# A nanobody interface on a YbaB/EbfC family protein

The starting design was a nanobody (VHH) of 120 residues for which no confident binding position could be predicted on its target, a YbaB/EbfC family DNA-binding protein from Nocardia. All structures and effects described here were computed rather than measured, each effect coming from a comparison of scores for predicted interfaces.

Target sequence: MAEDERTAVGFALGARVRVTVDADGVVIDTRIDLEPDEVSYEQLALALTVAAQQARDLLVVAESTSLAAQPDSGEQSQVSHR

Starting nanobody sequence: QVQLQESGGGLVQPGGSLRLSCAASGSISSADLMGWYRQAPGKQREQVATIRSSGIALYADSVKGRFTISRDNAKNTVYLQMNSLKPEDTAVYYCNAVIHVGPDDWEDSWGQGTQVTVSS

Structure prediction before any mutation:
């Protein structure tokens, strides 16, 4: 039985700031691949926020495709608003 | 591996429009995220707009409603349509691609930048 372990990863500052959220949109992991003096605290805070937003937005798409989309629902998601 | 080249920058009057392009030397179909960042003199680089391979786009609040990001996988190109430009939009604009290279492993590539100047 495939477990729906829906998580999603968001990025900021390229791939160097990553945030993972669970199915409820709760942040469960953060990864920072930066040297301490590469960014200011303000830049890092913004980066974490952006990454979390991206992770949450991807999670919504993944939920739609994994739960409802055996027929063409997934393609409907790709075809957004014609 | 993926090399990115920005184009389309230039000098434009306030209220004007520009379309930036970012051409990739390799396939961008494996890029989980592509986007545009900008850096003005004396400021930190900031995210402007990003687009997932799914087509989901995210915009900075300062550009929402004025800028539109899109990608064309057949042409290995991502675009930024910039409308209603303001002097505050003056910056070097950089393209970035985040590429999935293994389980939980991503690499990124950056372009060299294209200058956008919004001035009377």
């Amino acid at each position: 039985m495939a477990e729906d372990e829906r998580t999603a990863v968001g990025f900021a500052l390229g791939a160097r700031v990553r945030v993972t959220v669970d199915a409820d949109g709760v942040v469960i992991d953060t990864r920072i691949d930066l040297e301490p003096d590469e960014v200011s605290y303000e830049q890092l805070a913004l980066a974490l926020t952006v990454a979390a937003q991206q992770a949450r937005d991807l999670l919504v798409v993944a939920e739609s495709t994994s739960l409802a989309a055996q027929p063409d629902s997934g393609e409907q998601s790709q075809v957004s608003h014609r | 591996q993926v090399q990115l080249q920005e184009s389309g920058g230039g000098l434009v009057q306030p209220g004007g429009s520009l379309r930036l392009s970012c051409a990739a030397s390799g396939s961008i179909s494996s890029a989980d995220l592509m986007g545009w960042y900008r850096q003005a003199p004396g400021k930190q680089r900031e995210q402007v707009a990003t687009i997932r391979s799914s087509g989901i786009a995210l915009y900075a609040d300062s550009v929402k409603g004025r800028f539109t990001i899109s990608r064309d996988n057949a042409k290995n190109t991502v675009y930024l349509q910039m409308n209603s430009l303001k002097p505050e939009d003056t910056a070097v604009y950089y393209c970035n691609a985040v590429i999935h290279v293994g389980p939980d492993d991503w690499e990124d590539s950056w372009g060299q930048g294209t200058q956008v100047t919004v001035s009377s």

Residues are numbered sequentially along each chain, without an antibody numbering scheme. Every replacement was in the binder, and each mutant was built from and compared with the best design so far, initially the starting design.

## CDR1 and CDR2 at the target surface

The first mutant, p.Leu33Gln + p.Ser54Ala, changed one residue in CDR1 and one in CDR2, neither of which had assignable contacts. It came out ahead in the prediction, and both replacements were carried forward. The binder now had a defined position, with its Gln33 lying against target Phe11, on a strand, and hydrogen-bonding to target Gln54, on a helix. Binder Ala54 made no consistent contact. Glutamine offers both a packing surface and a polar tip, making it the likelier contributor, although the pair was not separated.

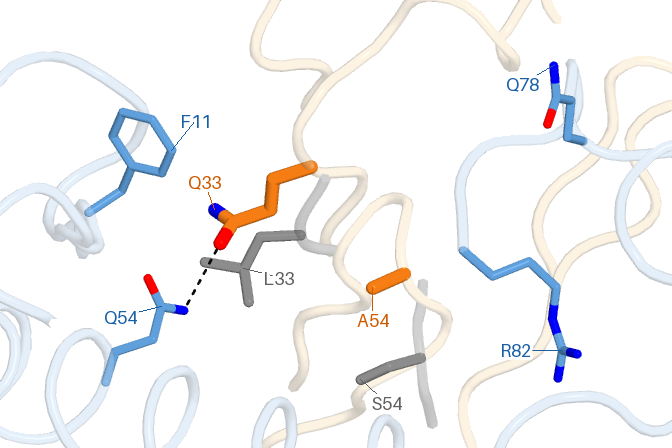
Replacements p.Leu33Gln + p.Ser54Ala with target Phe11 and Gln54, showing old side chains in gray, new ones in orange and target residues in blue. In every panel, a dashed line is a polar contact in that particular model; the text follows the consensus of the predictions, so the two can differ.

In p.Arg52His + p.Asp105Glu, the outgoing CDR2 arginine had hydrogen-bonded to the target's Val9 backbone and Gln54 and packed against its Phe11 and Leu58, while the CDR3 aspartate had grazed target Arg18. Predicted affinity was essentially unchanged, and the mutant was not adopted. His52 retained only the contact with target Leu58, Glu105 had no stable partner, and binder Gln33 left Phe11. Two new contacts may have compensated: a hydrogen bond from binder Gln47 to the target's Leu13 backbone, and packing of binder Ile56 against target Asp57.

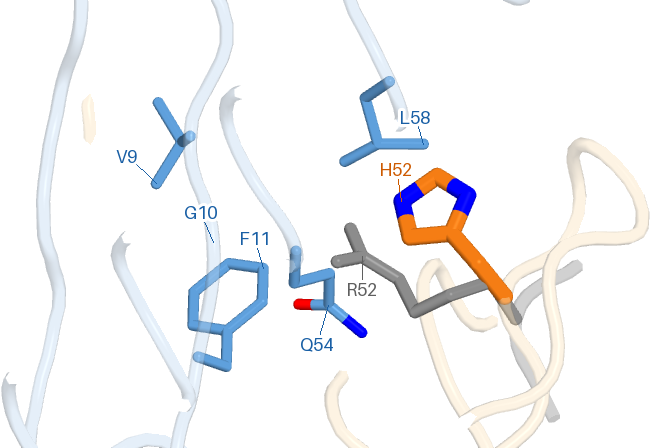
Replacement p.Arg52His with target Val9, Phe11, Gln54 and Leu58.

## CDR1 and the contact between CDR3 and the target loop

Mutant p.Ser30Leu + p.Asp108His replaced a CDR1 serine without regular contacts and a CDR3 aspartate that rested on target loop residues Gly14 and Ala15, hydrogen-bonding to the backbone of the latter. It was far inferior by the score and was discarded. The binder could no longer be placed reliably. A bulky imidazole may substitute poorly for a small carboxylate against exposed backbone, though Leu30 could also have contributed.

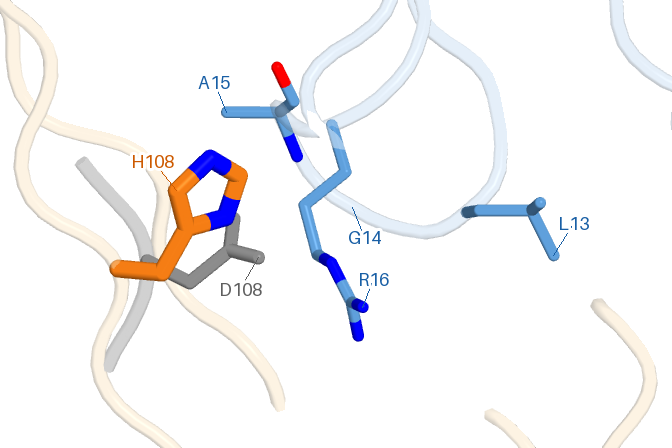
Replacement p.Asp108His, laid onto the earlier design's pose, with target Leu13, Gly14, Ala15 and Arg16.

The single replacement p.Ala31Ile enlarged a CDR1 residue that had no steady hold on the target. Predicted affinity increased, and this became the best design so far. Ile31 had no such hold either, but the binder shifted, adding packing between its Arg52 and target Gln54 and between its Ile56 and target Asp57. The effect was presumably indirect, perhaps through the shape of CDR1.

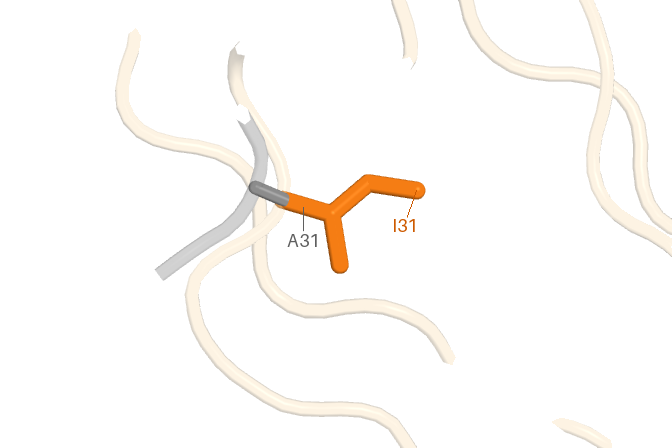
Replacement p.Ala31Ile, with no target residue close enough to be drawn.

Both sites in p.Val98Ala + p.Asp108Met lay in CDR3, where Val98 had packed against target Phe11, Gly14 and Ala15 and Asp108 had bonded to the Ala15 backbone. The pair was predicted to weaken binding greatly and was not kept. No dependable binding position remained. Alanine probably left a gap beside the aromatic ring, and methionine is a poor hydrogen-bonding partner, but their shares could not be distinguished.

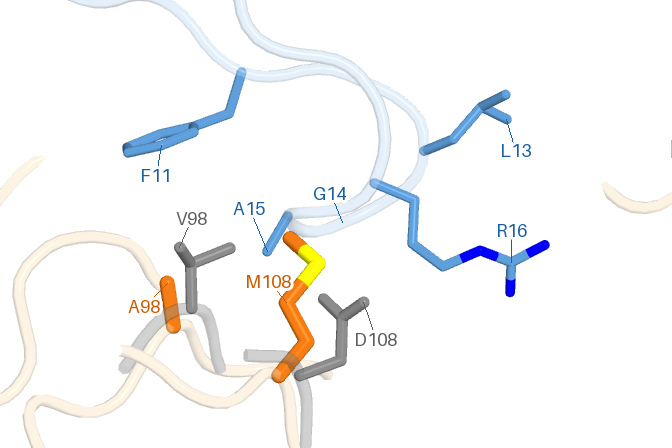
Replacements p.Val98Ala + p.Asp108Met, laid onto the earlier design's pose, with target Phe11, Gly14 and Ala15.

## CDR2 along the target helix, with neighboring loops

Mutant p.Asp32Glu + p.Ile56Val lengthened a CDR1 residue that brushed target Phe11 and shortened a CDR2 residue lying across target Asp57, Leu58 and Val61. It finished level in the prediction, so the best design so far stood. In a shifted pose, Glu32 still only brushed Phe11, and Val56 kept the helix contacts except that with Val61. Both conservative replacements seemed tolerated, unless their effects cancelled.

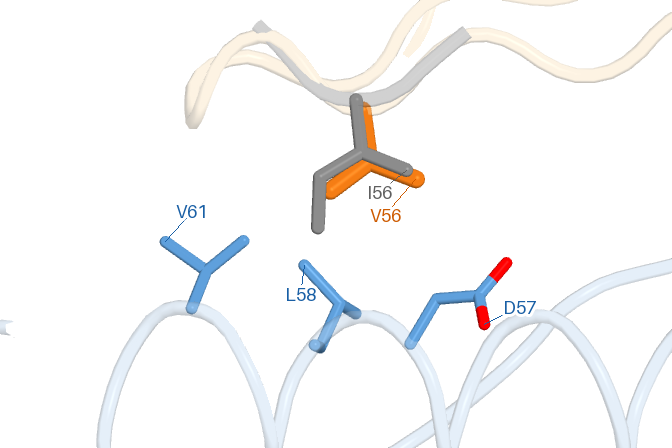
Replacement p.Ile56Val with target Asp57, Leu58 and Val61.

Two hydrophobic residues were exchanged in p.Leu58Arg + p.Trp106Ser. Binder Leu58 in CDR2 had leaned on target Gln54, and Trp106 in CDR3 had covered target Val9, Phe11 and Arg18. This mutant was expected to be a much weaker binder and was dropped. Its placement became uncertain. Serine cannot supply the broad face of an indole, and a long, charged arginine may have fitted badly against the helix; either could explain the result.

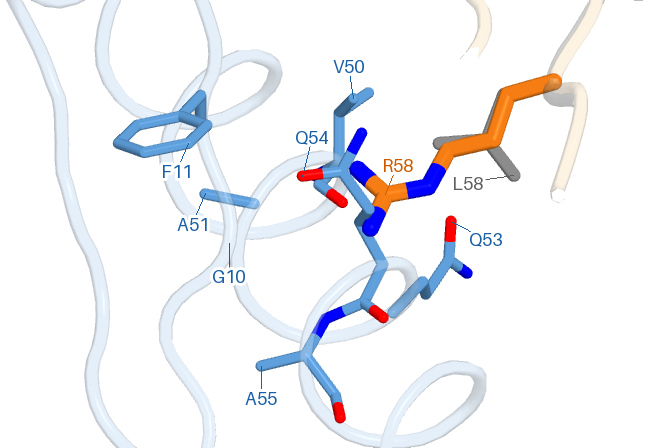
Replacement p.Leu58Arg, laid onto the earlier design's pose, with target Phe11, Val50 and Gln54.

The residues replaced in p.Ala54Ser + p.Asp105Ala were peripheral, binder Ala54 just reaching target Leu58 and binder Asp105 just reaching target Arg18. Predicted affinity decreased, and neither replacement was retained. The new residues had no persistent contacts, and the pose moved. Binder Leu58 gained packing against target Leu58, but binder Gln33 and Arg52 both lost their hydrogen bonds to target Gln54, and Arg52 also left Phe11. These marginal positions may therefore have helped to orient the central ones.

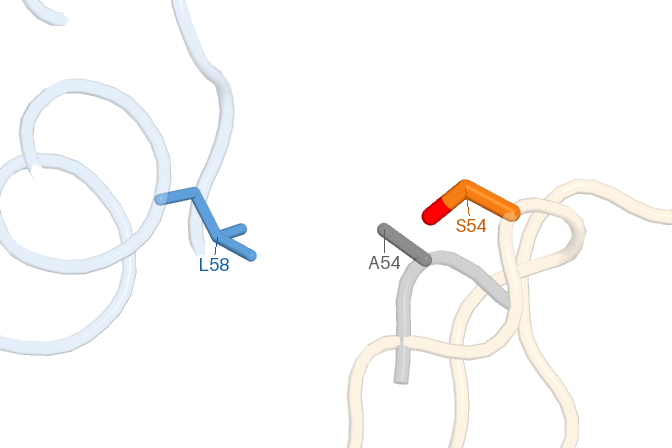
Replacement p.Ala54Ser with target Leu58.

Mutant p.Gln33Leu + p.Ala54Ser restored two starting residues, removing the glutamine that bridged target Phe11 and Gln54 and the alanine that skimmed target Leu58. It came out behind in the prediction and was set aside. Like the starting design, it had no well-defined position, which suggested that Ile31 could not stand in for the earlier pair of replacements.

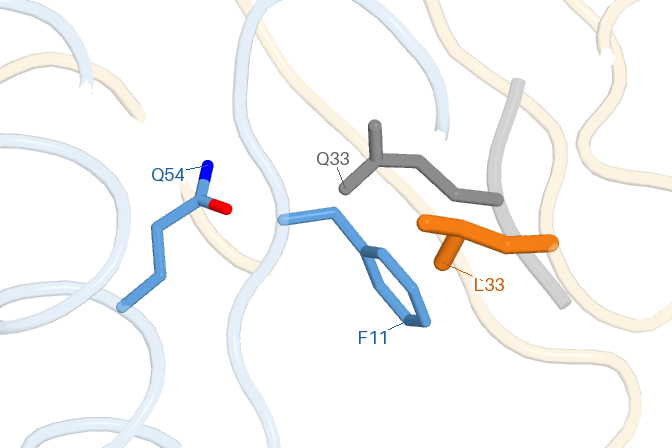
Replacement p.Gln33Leu with target Phe11 and Gln54.

## CDR3 and its surroundings

In p.Asp32Asn + p.Val98Pro, binder Asp32 had been in light contact with target Phe11, while binder Val98 had sat against Phe11, Gly14 and Ala15. The mutant was markedly inferior by the score and was abandoned. The model could not settle on a pose. Proline may have distorted the base of CDR3, and, as with alanine, the branched side chain was gone. Neither mutant, however, changed position 98 alone.

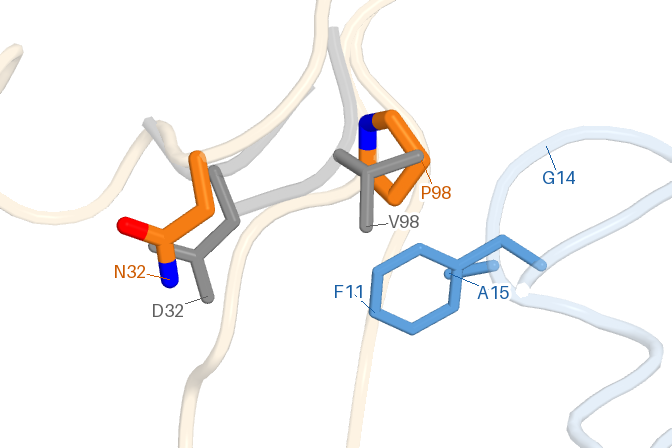
Replacements p.Asp32Asn + p.Val98Pro, laid onto the earlier design's pose, with target Phe11, Gly14 and Ala15.

Replacement p.Asp108Gln altered only the binder residue that lay on target Gly14 and Ala15 and bonded to the Ala15 backbone. It was predicted to weaken binding, and the aspartate stayed. Confidence in the pose was again lost, this time through position 108 alone. Since glutamine can also form hydrogen bonds, the site probably required aspartate's short reach, its negative charge, or both.

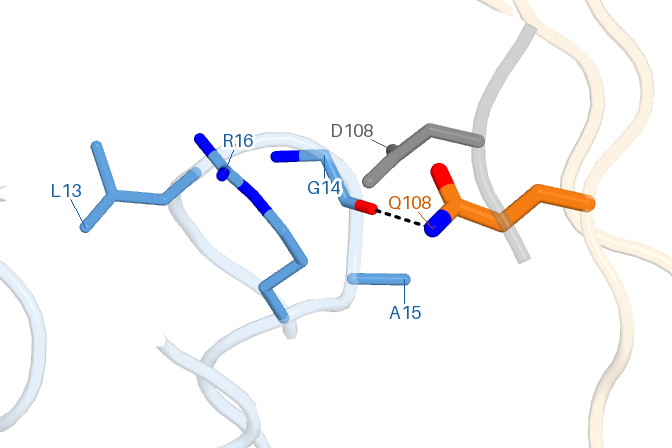
Replacement p.Asp108Gln with target Leu13, Gly14, Ala15 and Arg16.

Neither residue replaced in p.Ala57Ile + p.His100Ser, in CDR2 and CDR3 respectively, had a consistent target partner. The mutant was superior by the score and became the best design so far. The new side chains also lacked partners, but the binder shifted and its framework Tyr37 came to pack against target Leu13. This added hydrophobic contact may have helped, though the contacts did not reveal which replacement was responsible.

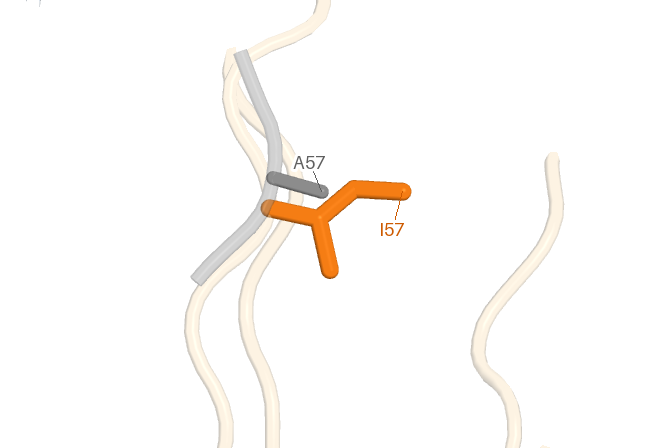
Replacement p.Ala57Ile, with no target residue close enough to be drawn.

At the start of CDR3, p.Asn96Thr replaced a residue that only grazed target Gly14. The result was expected to be a weaker binder, so Asn96 was kept. Thr96 made no steady contact, and the hydrogen bonds from binder Tyr37 and Asp108 to the backbone of target Gly14 and Ala15 disappeared, as did the packing of binder Gln33 on Phe11. Asparagine probably organized these neighbors in a way that the branched threonine could not.

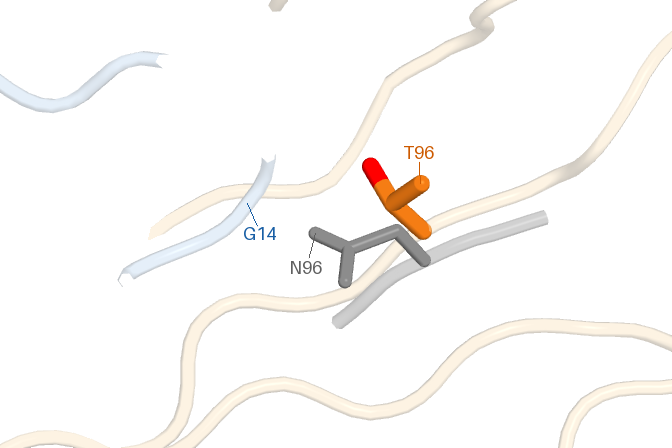
Replacement p.Asn96Thr with target Gly14.

## The target's helix and adjacent strand

Mutant p.Ile56Val + p.Leu58Val shortened two CDR2 side chains, the first lying on target Asp57, Leu58 and Val61 and the second on target Gln54. Predicted affinity increased, and both valines were carried forward. Each kept its predecessor's partners, so the contacts did not explain the gain, although smaller side chains may have seated more comfortably on the helix. Val56 had earlier been neutral alongside Glu32, pointing tentatively to Val58 or to the combination.

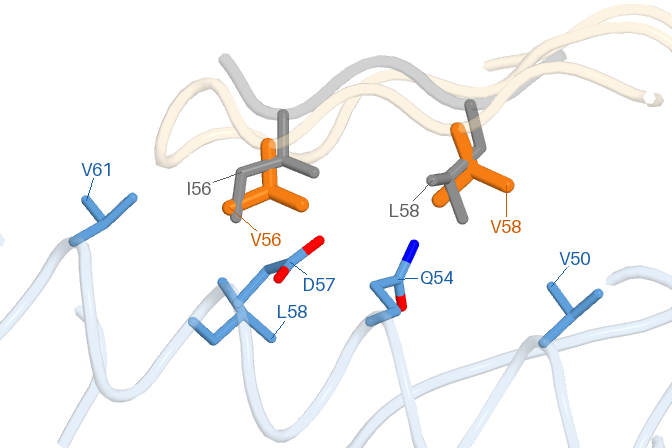
Replacements p.Ile56Val + p.Leu58Val with target Gln54, Asp57, Leu58 and Val61.

In p.Gln33Leu + p.Val56Ile, the glutamine had engaged target Phe11 and Gln54, and the valine target Asp57, Leu58 and Val61. This mutant fell far behind in the prediction and was rejected. Ile56 kept the same partners and Leu33 still packed on Phe11, but the hydrogen bond from position 33 to target Gln54 was gone, and binder Arg52 lost contact with target Leu58. The missing bond was a plausible cause, consistent with the other designs containing Leu33, although Ile56 may have added to the cost.

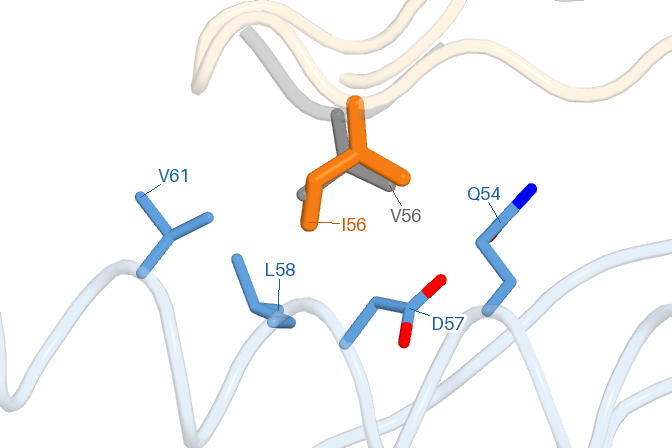
Replacement p.Val56Ile with target Gln54, Asp57, Leu58 and Val61.

Mutant p.Arg52Ile + p.Asp108Thr replaced the arginine spanning target Val9, Phe11, Gln54 and Leu58, together with the aspartate on target Gly14 and Ala15. Predicted affinity decreased sharply, and the mutant was not taken forward. No credible pose was found. Isoleucine lacks arginine's hydrogen-bonding groups, but the Asp108 replacement may have done much of the damage, since the mutant containing His52 had held level with Asp108 intact.

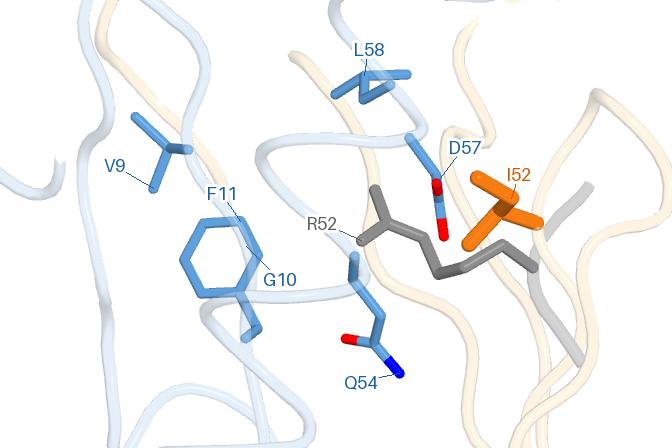
Replacement p.Arg52Ile with target Val9, Phe11, Gln54 and Leu58.

## The assembled interface

The best design overall carried p.Ala31Ile + p.Leu33Gln + p.Ser54Ala + p.Ile56Val + p.Ala57Ile + p.Leu58Val + p.His100Ser. It was far superior to the start by the score, and its interface was predicted with moderate confidence.

Final nanobody sequence: QVQLQESGGGLVQPGGSLRLSCAASGSISSIDQMGWYRQAPGKQREQVATIRSAGVIVYADSVKGRFTISRDNAKNTVYLQMNSLKPEDTAVYYCNAVISVGPDDWEDSWGQGTQVTVSS

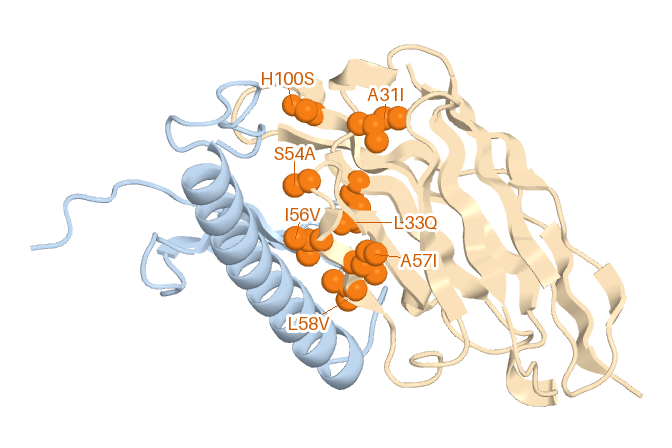
The whole final complex, with the target in pale blue, the binder in pale orange and side chains that differ from the start as orange spheres.

The predictions favored a binder that covered target Phe11 while hydrogen-bonding to the nearby loop and helix. Branched Val98 and aromatic Trp106 supplied packing around Phe11, while Gln33 and Arg52 combined packing there with polar tips that reached target Gln54. Against the target loop, the preference was for a short, acidic side chain at binder position 108, apparently supported by Asn96. Along the helix, compact hydrophobic valines at binder positions 56 and 58 were favored as a pair. The framework also took part, with Tyr37 and Gln47 bonding to the target loop's backbone and Gln44 to target Gln43 and the Glu38 backbone.

The predictions argued most clearly against replacing binder Asp108 or putting threonine at position 96. On the evidence of paired replacements, they also disfavored leucine at 33, serine at 54, alanine or proline at 98, and arginine at 58 combined with loss of Trp106. Finally, they favored Ile31 and the Ile57 and Ser100 pair, none of which steadily touched the target, suggesting that residues outside the contact surface helped determine how well the others were seated.